Substitutions in a minibinder against a BC1872 family protein

The site on this BC1872 family protein from Siminovitchia sp. FSL W7-1587 is made largely of strands, with aromatic rings, charged groups and exposed backbone close together. A binder has to cover the greasy parts without leaving the polar ones buried and unpaired. All structures and binding effects described here are computed, not measured.

Target sequence: MDLIEIDRLIAEKVMGWEFYEDGESWTTENGDHLFFSACDANEWAPSSDISDAWLVVEKLKNKKTYLNICPEKERCTVDTWYEDDNGYYLPYTSVEAKTAPLAICLAALKSVGVEVESNERKG

Starting binder, 67 residues: GRYLRKEEIAALTLEEYEEYFEEVLRRALEDPDDEPVRNMSPEERAEYPEELRRMFERELPLRRAAQ

This is the structural model for those sequences.
């Protein structure tokens, strides 16, 4: 499922978390263990849970990548801004998704160079 | 080209911010080596000026609310 794949990519590529050897969970930078089930249930699901997505927002902020989150009636747009090595504040791009958690995750993946399907519109 | 630091942008009046936005848009349209345009595909470059305009337009209400 695309949401579970997105959640896995976020944990690995954005958060930098490690899987256990058997691939059943993540180990965070603080040593905490987060789990997901094989039945599509996630213990950490940033693409569908705003509280989990907020960890992604905070991680990007620490990397000087800033999200402008614009929820609307039937969609959410996330604009990405960043500070370069000289401290200049620049616009990057935007993404659009049905929900805020999903839009946050798509923006985060784009910011680290991971391509996602174009049916998640850019603008 | 003149990008500003976050603190400098925060200190701009609304009129100055609108002038800054127009300059950033102009650079994106006219300078293929400018950040972030230089690393974009042709499809991304074609769409970027309108995308950038929408990003700034969404930012304007936030600045008004912060004033």
């Amino acid at each position: 499922m695309d949401l579970i794949e997105i959640d896995r990519l976020i944990a690995e590529k954005v958060m930098g978390w490690e899987f256990y050897e058997d691939g059943e969970s993540w180990t965070t930078e603080n040593g905490d263990h987060l789990f997901f089930s094989a039945c599509d249930a996630n213990e950490w699901a940033p693409s569908s849970d705003i509280s989990d997505a907020w960890l992604v927002v905070e991680k990007l902020k620490n990397k000087k990548t800033y999200l402008n989150i614009c929820p609307e009636k039937e969609r959410c747009t996330v604009d990405t801004w960043y500070e370069d090595d000289n401290g200049y504040y620049l616009p990057y791009t935007s993404v659009e998704a049905k929900t805020a958690p999903l839009a946050i995750c798509l923006a985060a993946l784009k910011s680290v160079g991971v391509e996602v399907e174009s049916n998640e519109r850019k603008g | 080209g003149r990008y500003l630091r976050k603190e400098e942008i925060a200190a701009l009046t609304l009129e100055e911010y609108e002038e800054y936005f127009e300059e950033v848009l102009r650079r994106a349209l006219e300078d293929p080596d400018d950040e972030p345009v230089r690393n974009m595909s042709p499809e991304e470059r074609a769409e970027y000026p309108e995308e950038l305009r929408r990003m700034f337009e969404r930012e304007l209400p936030l600045r008004r609310a912060a004033q």

Every target residue named here is numbered 68 or higher, and lower numbers are the binder's. The binder's opening loop lies along target Tyr88, Tyr89 and Leu90, while helix 3 crosses Asp79, Trp81 and the stretch from Pro91 to Ser94. Each step modifies the parent, the best design so far.

Tyr48Trp in helix 3, together with Arg54His, leaves computed binding about level. Tyr48 hydrogen-bonds to the backbone of target Pro91 and Tyr92 and packs against Tyr92. Tryptophan keeps the Tyr92 bond and leans on Pro91 instead, apparently an even trade. Neither residue at 54 holds a steady target contact. The parent stays.

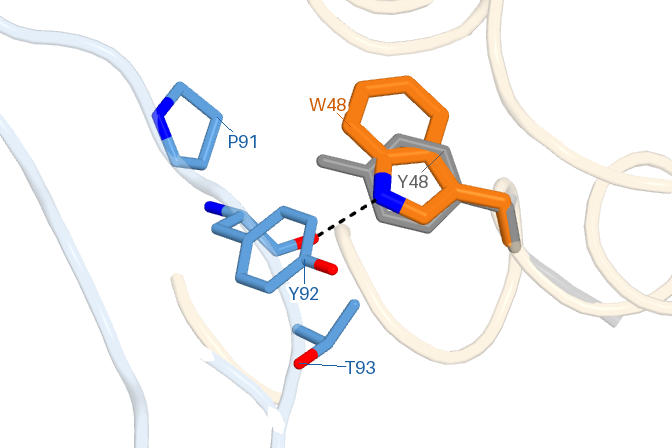
Tyr48Trp beside target Pro91, Tyr92 and Thr93, with the old side chain gray, the new one orange and target residues blue. Throughout, dashed lines are the polar contacts of just the one model drawn; the description keeps to bonds found in a majority of the models.

Glu51Phe, also in helix 3, makes little predicted difference and is set aside. The ring rests on target Thr93 and Ser94 as glutamate does, but the hydrogen bond to the Ser94 backbone goes, as does Tyr48's bond to Tyr92. Extra hydrophobic surface seems to earn little against these small polar residues.

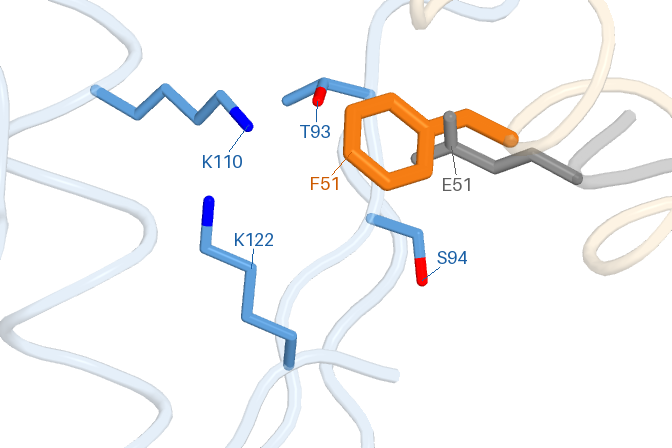
Glu51Phe with target Thr93, Ser94 and Lys110.

With Arg5Lys and Met55Gly, the binder is predicted to bind far more weakly, and no reliable complex emerges. In the parent, loop residue Arg5 bonds to the target's Asn86 backbone and lies against Tyr88. Met55 of helix 3 spreads over Asp79, Trp81 and Pro91 through Ser94. Glycine removes that packing and tends to loosen helices, though the lysine may contribute too.

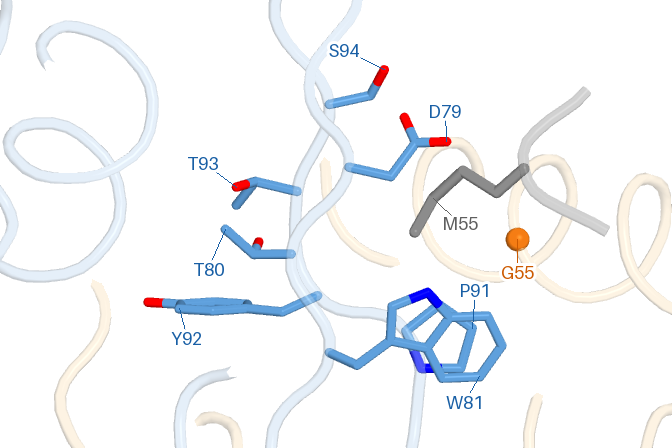
Met55Gly among target Asp79, Trp81 and Pro91 through Ser94.

Met55Tyr is expected to hurt badly. The model cannot place the binder with confidence, which suggests that a rigid ring does not fit where flexible methionine settles against target Trp81 and Pro91.

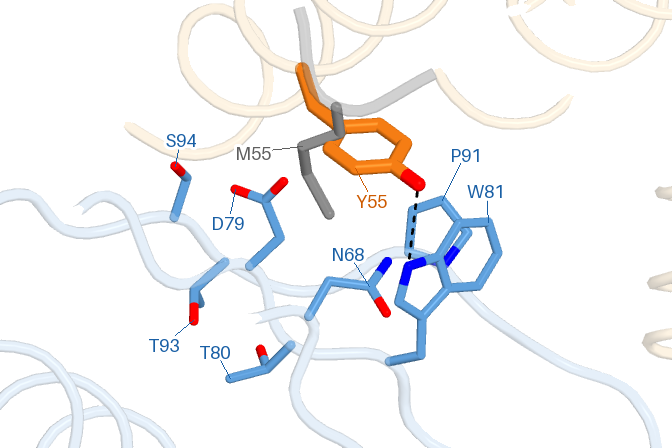
Met55Tyr near target Asn68, Asp79, Trp81 and Pro91.

Computed binding goes down with Val24Ala in helix 2, so valine stays. It only grazes target Pro91, and alanine has no lasting contact. Binder Tyr3 gains packing on Pro91, and Glu35 and Pro36 on Leu90, while Arg58 loses its packing on Asp79. Perhaps valine supports the fold that positions these residues.

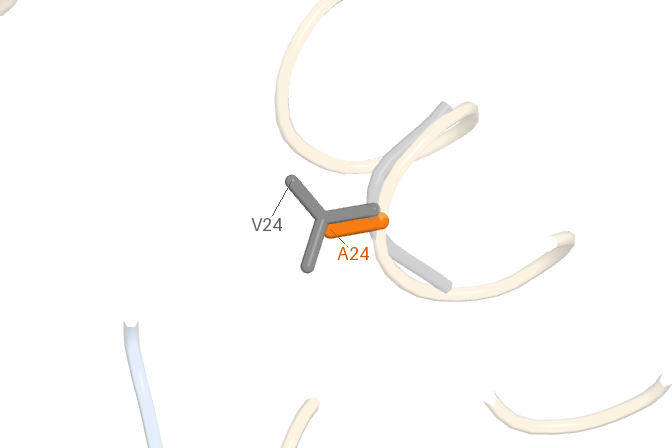
Val24Ala, with the old binder laid onto the new pose and no target residue near enough to draw.

Glu51Pro leaves the prediction essentially unchanged and is not kept. Proline only brushes target Thr93 and Ser94 and lacks glutamate's hydrogen bond, so that bond appears dispensable. The position is near the start of helix 3, where proline is more easily tolerated.

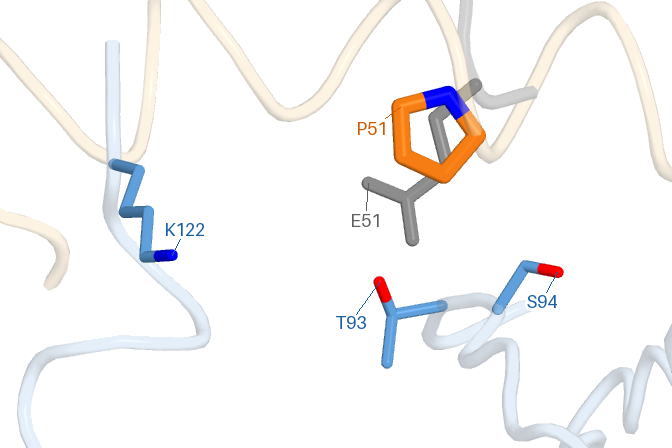
Glu51Pro beside target Thr93 and Ser94.

Met55Phe is predicted to bind much more weakly, again without a dependable pose. Since phenylalanine lacks tyrosine's hydroxyl, the ring itself is the likely obstacle beside target Trp81 and Pro91.

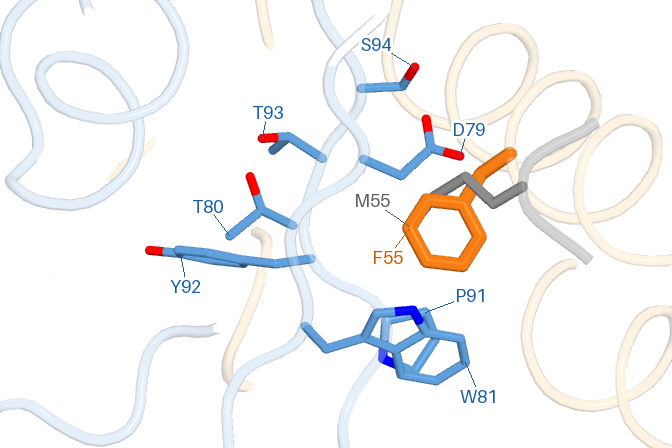
Met55Phe with target Asp79, Trp81 and Pro91.

Leu4Glu, in the opening loop, sends computed binding sharply down and leaves the placement uncertain. Leu4 pairs with target Tyr89 through backbone atoms, which glutamate also has, so the contact alone does not explain the loss. The leucine side chain may hold the loop in shape.

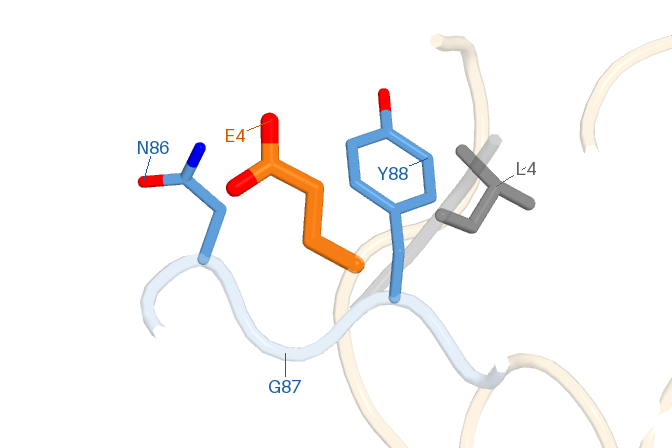
Leu4Glu near target Asn86, Gly87 and Tyr88.

Met55Ser is expected to hurt severely, and yields no convincing complex. Serine is probably too short and polar to cover target Trp81 and Pro91 as methionine does.

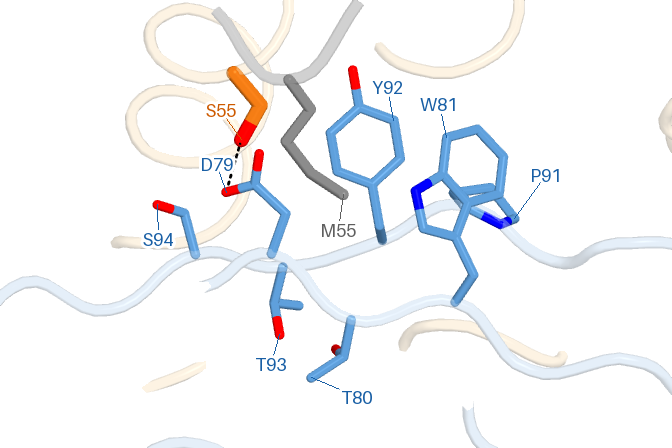
Met55Ser facing target Asp79, Trp81 and Pro91.

Glu51Asp is predicted to bind more tightly and becomes the parent. Aspartate still packs against target Thr93 and Ser94, without the Ser94 hydrogen bond. Binder Glu35 and Pro36 gain contact with Leu90, and Tyr48 loses its bond to Tyr92. The shorter acid may let the binder settle differently, but Val24Ala brings the same Leu90 contacts, so they cannot be the whole explanation.

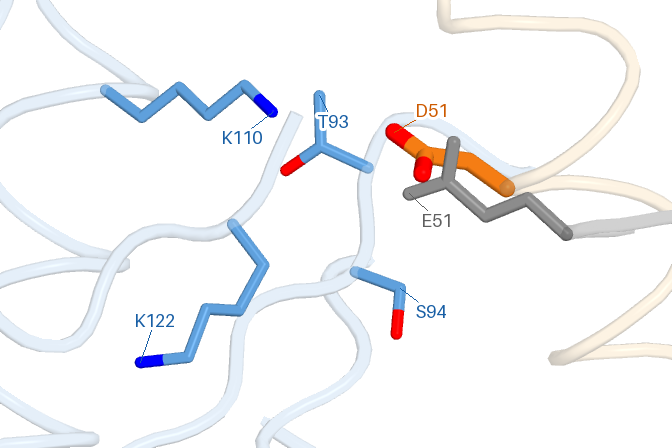
Glu51Asp with target Thr93, Ser94 and Lys110.

Computed binding goes down steeply with Glu35Asn, and no trustworthy pose remains. Glu35, in a binder loop, lies against target Leu90. Asparagine may lack the reach for this, or may reshape the loop. Glutamate stays.

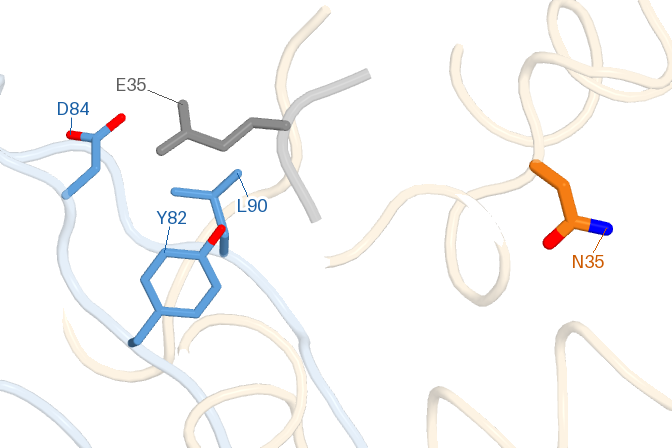
Glu35Asn laid onto the earlier design's pose, near target Tyr82, Asp84 and Leu90.

Pro36Glu with Tyr48Gly is expected to hurt greatly, leaving the complex ill-defined. In the parent, loop residue Pro36 touches target Leu90, while Tyr48 bonds to the Pro91 backbone and packs against Tyr92. Losing the ring is a plausible cause, but so is the added charge.

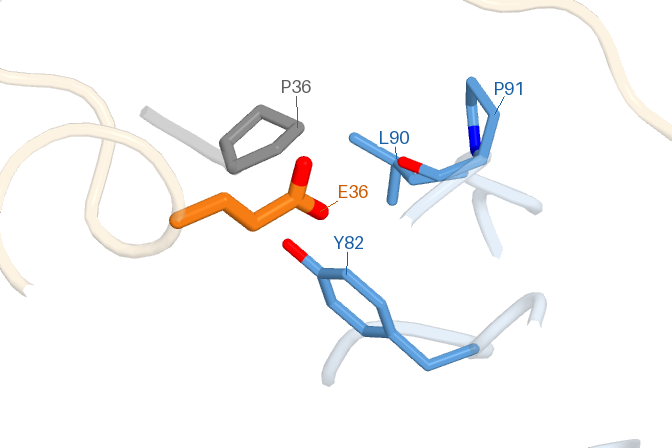
Pro36Glu laid onto the earlier design's pose, near target Tyr82, Leu90 and Pro91.

Met55Ile is predicted to bind more tightly and is carried forward with Asp51. Isoleucine keeps the packing on target Asp79, Trp81 and Pro91, though not on Thr93. Binder Glu35 now hydrogen-bonds to Tyr82, Pro36 moves from Leu90 to Tyr82, and Arg54 meets Ser94. A compact, branched hydrocarbon may seat the helix better than methionine does.

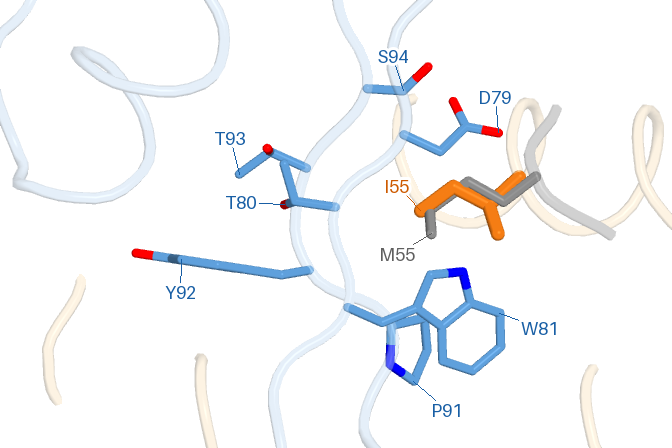
Met55Ile against target Asp79, Trp81 and Pro91.

Computed binding goes down with Lys6Met in helix 1, and lysine is retained. Both side chains rest on target Tyr89, so packing does not account for the difference. The positive charge may be useful beside that ring.

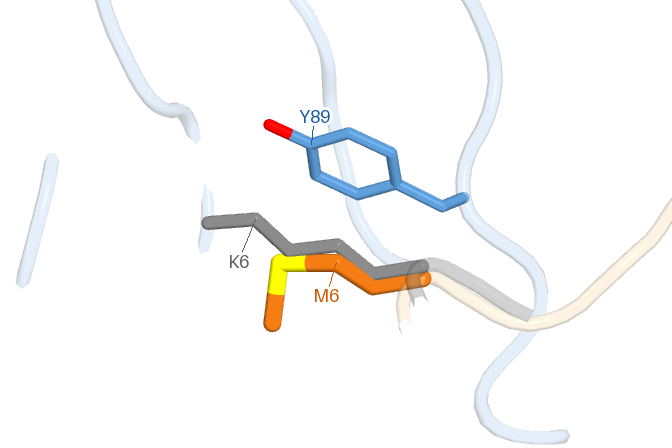
Lys6Met beside target Tyr89.

Gly1Ser has no appreciable predicted effect and is dropped. Neither residue at the tip of the chain engages the target steadily. A salt bridge between binder Arg58 and target Glu72 disappears at little apparent cost.

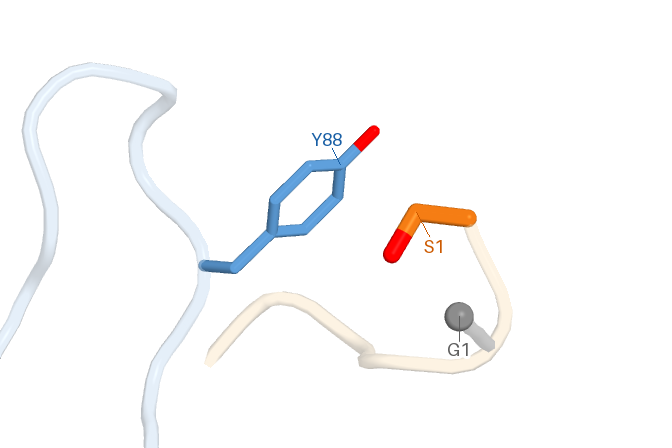
Gly1Ser near target Tyr88.

Ile55Leu is expected to hurt, so isoleucine stays. Both isomers touch target Asp79, Trp81 and Pro91. The preference presumably lies in finer shape, since isoleucine branches one carbon nearer the backbone.

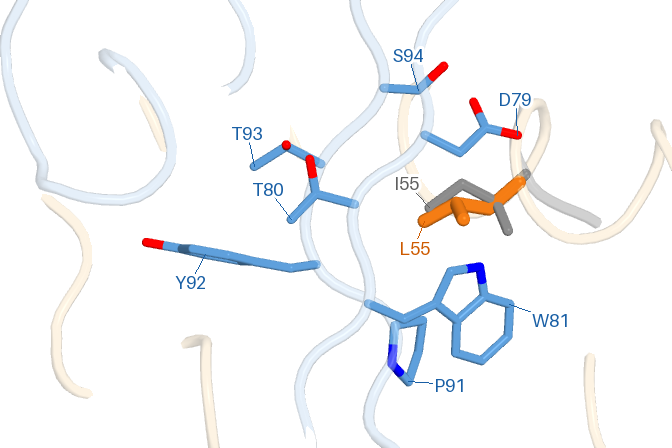
Ile55Leu with target Asp79, Trp81 and Pro91.

Lys6Trp with Glu35Tyr leaves computed binding about where it is, and the parent stands. Tryptophan takes over the packing on target Tyr89. Tyr35 gives up glutamate's bond to Tyr82 for Leu90 packing and a bond to the Pro91 backbone. Binder Pro36 shifts from Tyr82 to Leu90 and Val37 reaches Tyr82 and Tyr92, while Arg58 loses Cys70 and Glu72. Gains and losses may cancel.

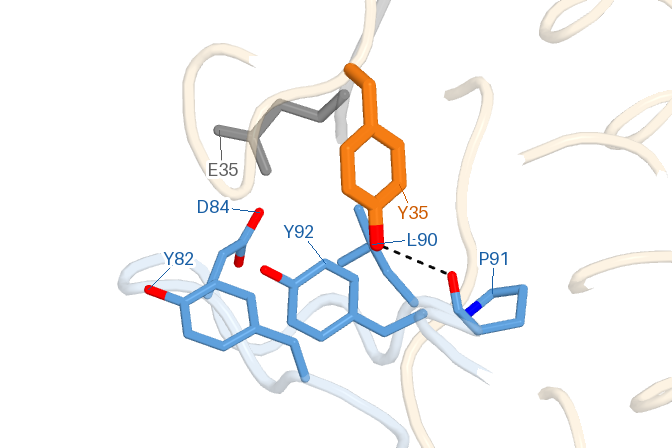
Glu35Tyr among target Tyr82, Asp84, Leu90 and Pro91.

Leu4Ile with Asp51His is predicted to bind far more weakly, with no credible pose. In this parent, Asp51 packs against target Thr93 and Ser94 and also forms a salt bridge with Lys110, which histidine cannot replace. Isoleucine could equally disturb the loop's backbone pairing with Tyr89.

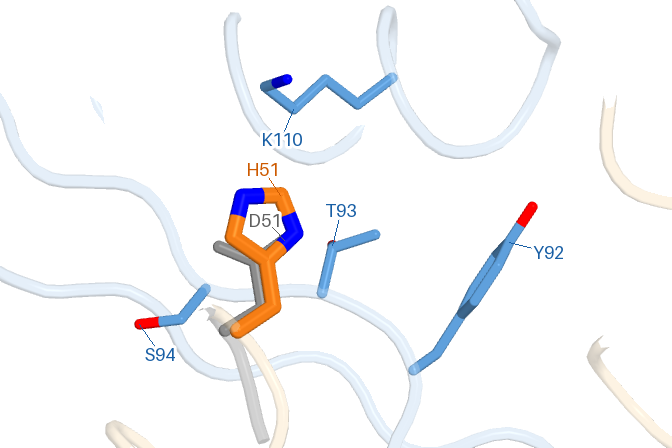
Asp51His near target Thr93, Ser94 and Lys110.

Computed binding goes up with Pro36Gly and Tyr48His, and both are kept. Proline packs against target Tyr82 and Tyr92, whereas glycine only skims Tyr82 and Leu90, and binder Glu35 loses its bond to Tyr82. Histidine keeps tyrosine's packing on Tyr92 but bonds to the backbone of Tyr92 instead of Pro91. A smaller ring and a freer loop may fit more easily, though their contributions cannot be separated.

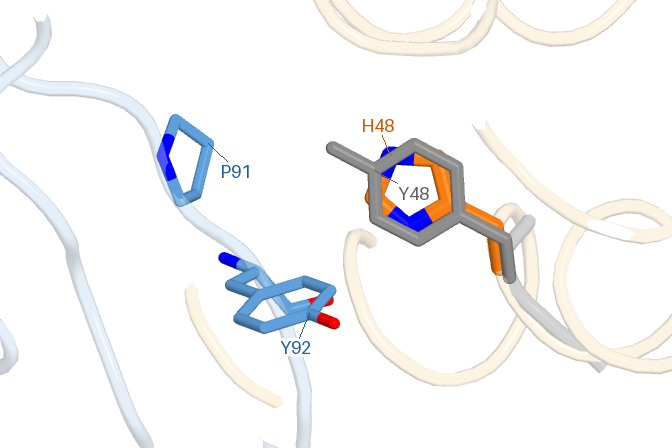
Tyr48His beside target Pro91 and Tyr92.

The best design overall carries Pro36Gly, Tyr48His, Glu51Asp and Met55Ile. It has a confidently modelled interface and is predicted to bind far more tightly than the starting binder.

Final sequence: GRYLRKEEIAALTLEEYEEYFEEVLRRALEDPDDEGVRNMSPEERAEHPEDLRRIFERELPLRRAAQ

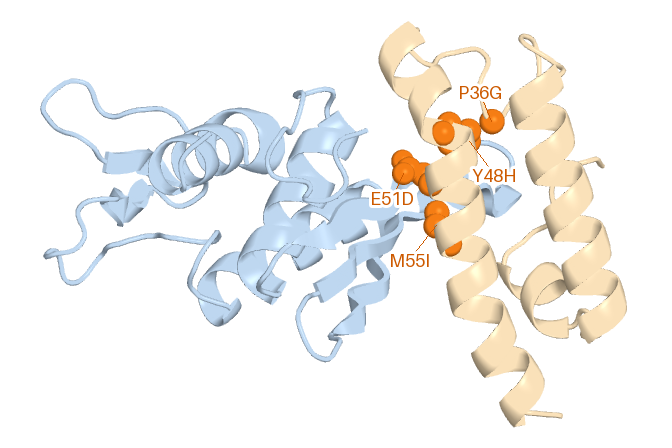
The whole final complex, with the target pale blue, the binder pale orange and side chains that differ from the start as orange spheres.

The predictions favor an interface carried by helix 3 and the opening loop. Position 55 calls for a medium-sized, nonaromatic hydrophobic side chain against target Trp81 and Pro91, with isoleucine preferred and aromatic rings or very small residues best avoided. Position 51 tolerates variety but does best with aspartate, which ends up paired with Lys110. Position 48 suits a ring that can hydrogen-bond to the target backbone near Tyr92, with histidine favored in combination with Gly36. In the final model, binder Glu47, Arg54 and Arg58 add salt bridges to target Lys110, Glu96 and Asp79, respectively.

Along target Tyr88 to Leu90, the predictions favor keeping binder Tyr3, Leu4, Arg5 and Lys6, and avoiding an acid at 4 or methionine at 6. They also favor valine over alanine at 24 and glutamate over asparagine at 35, even though those residues touch the target only sparingly.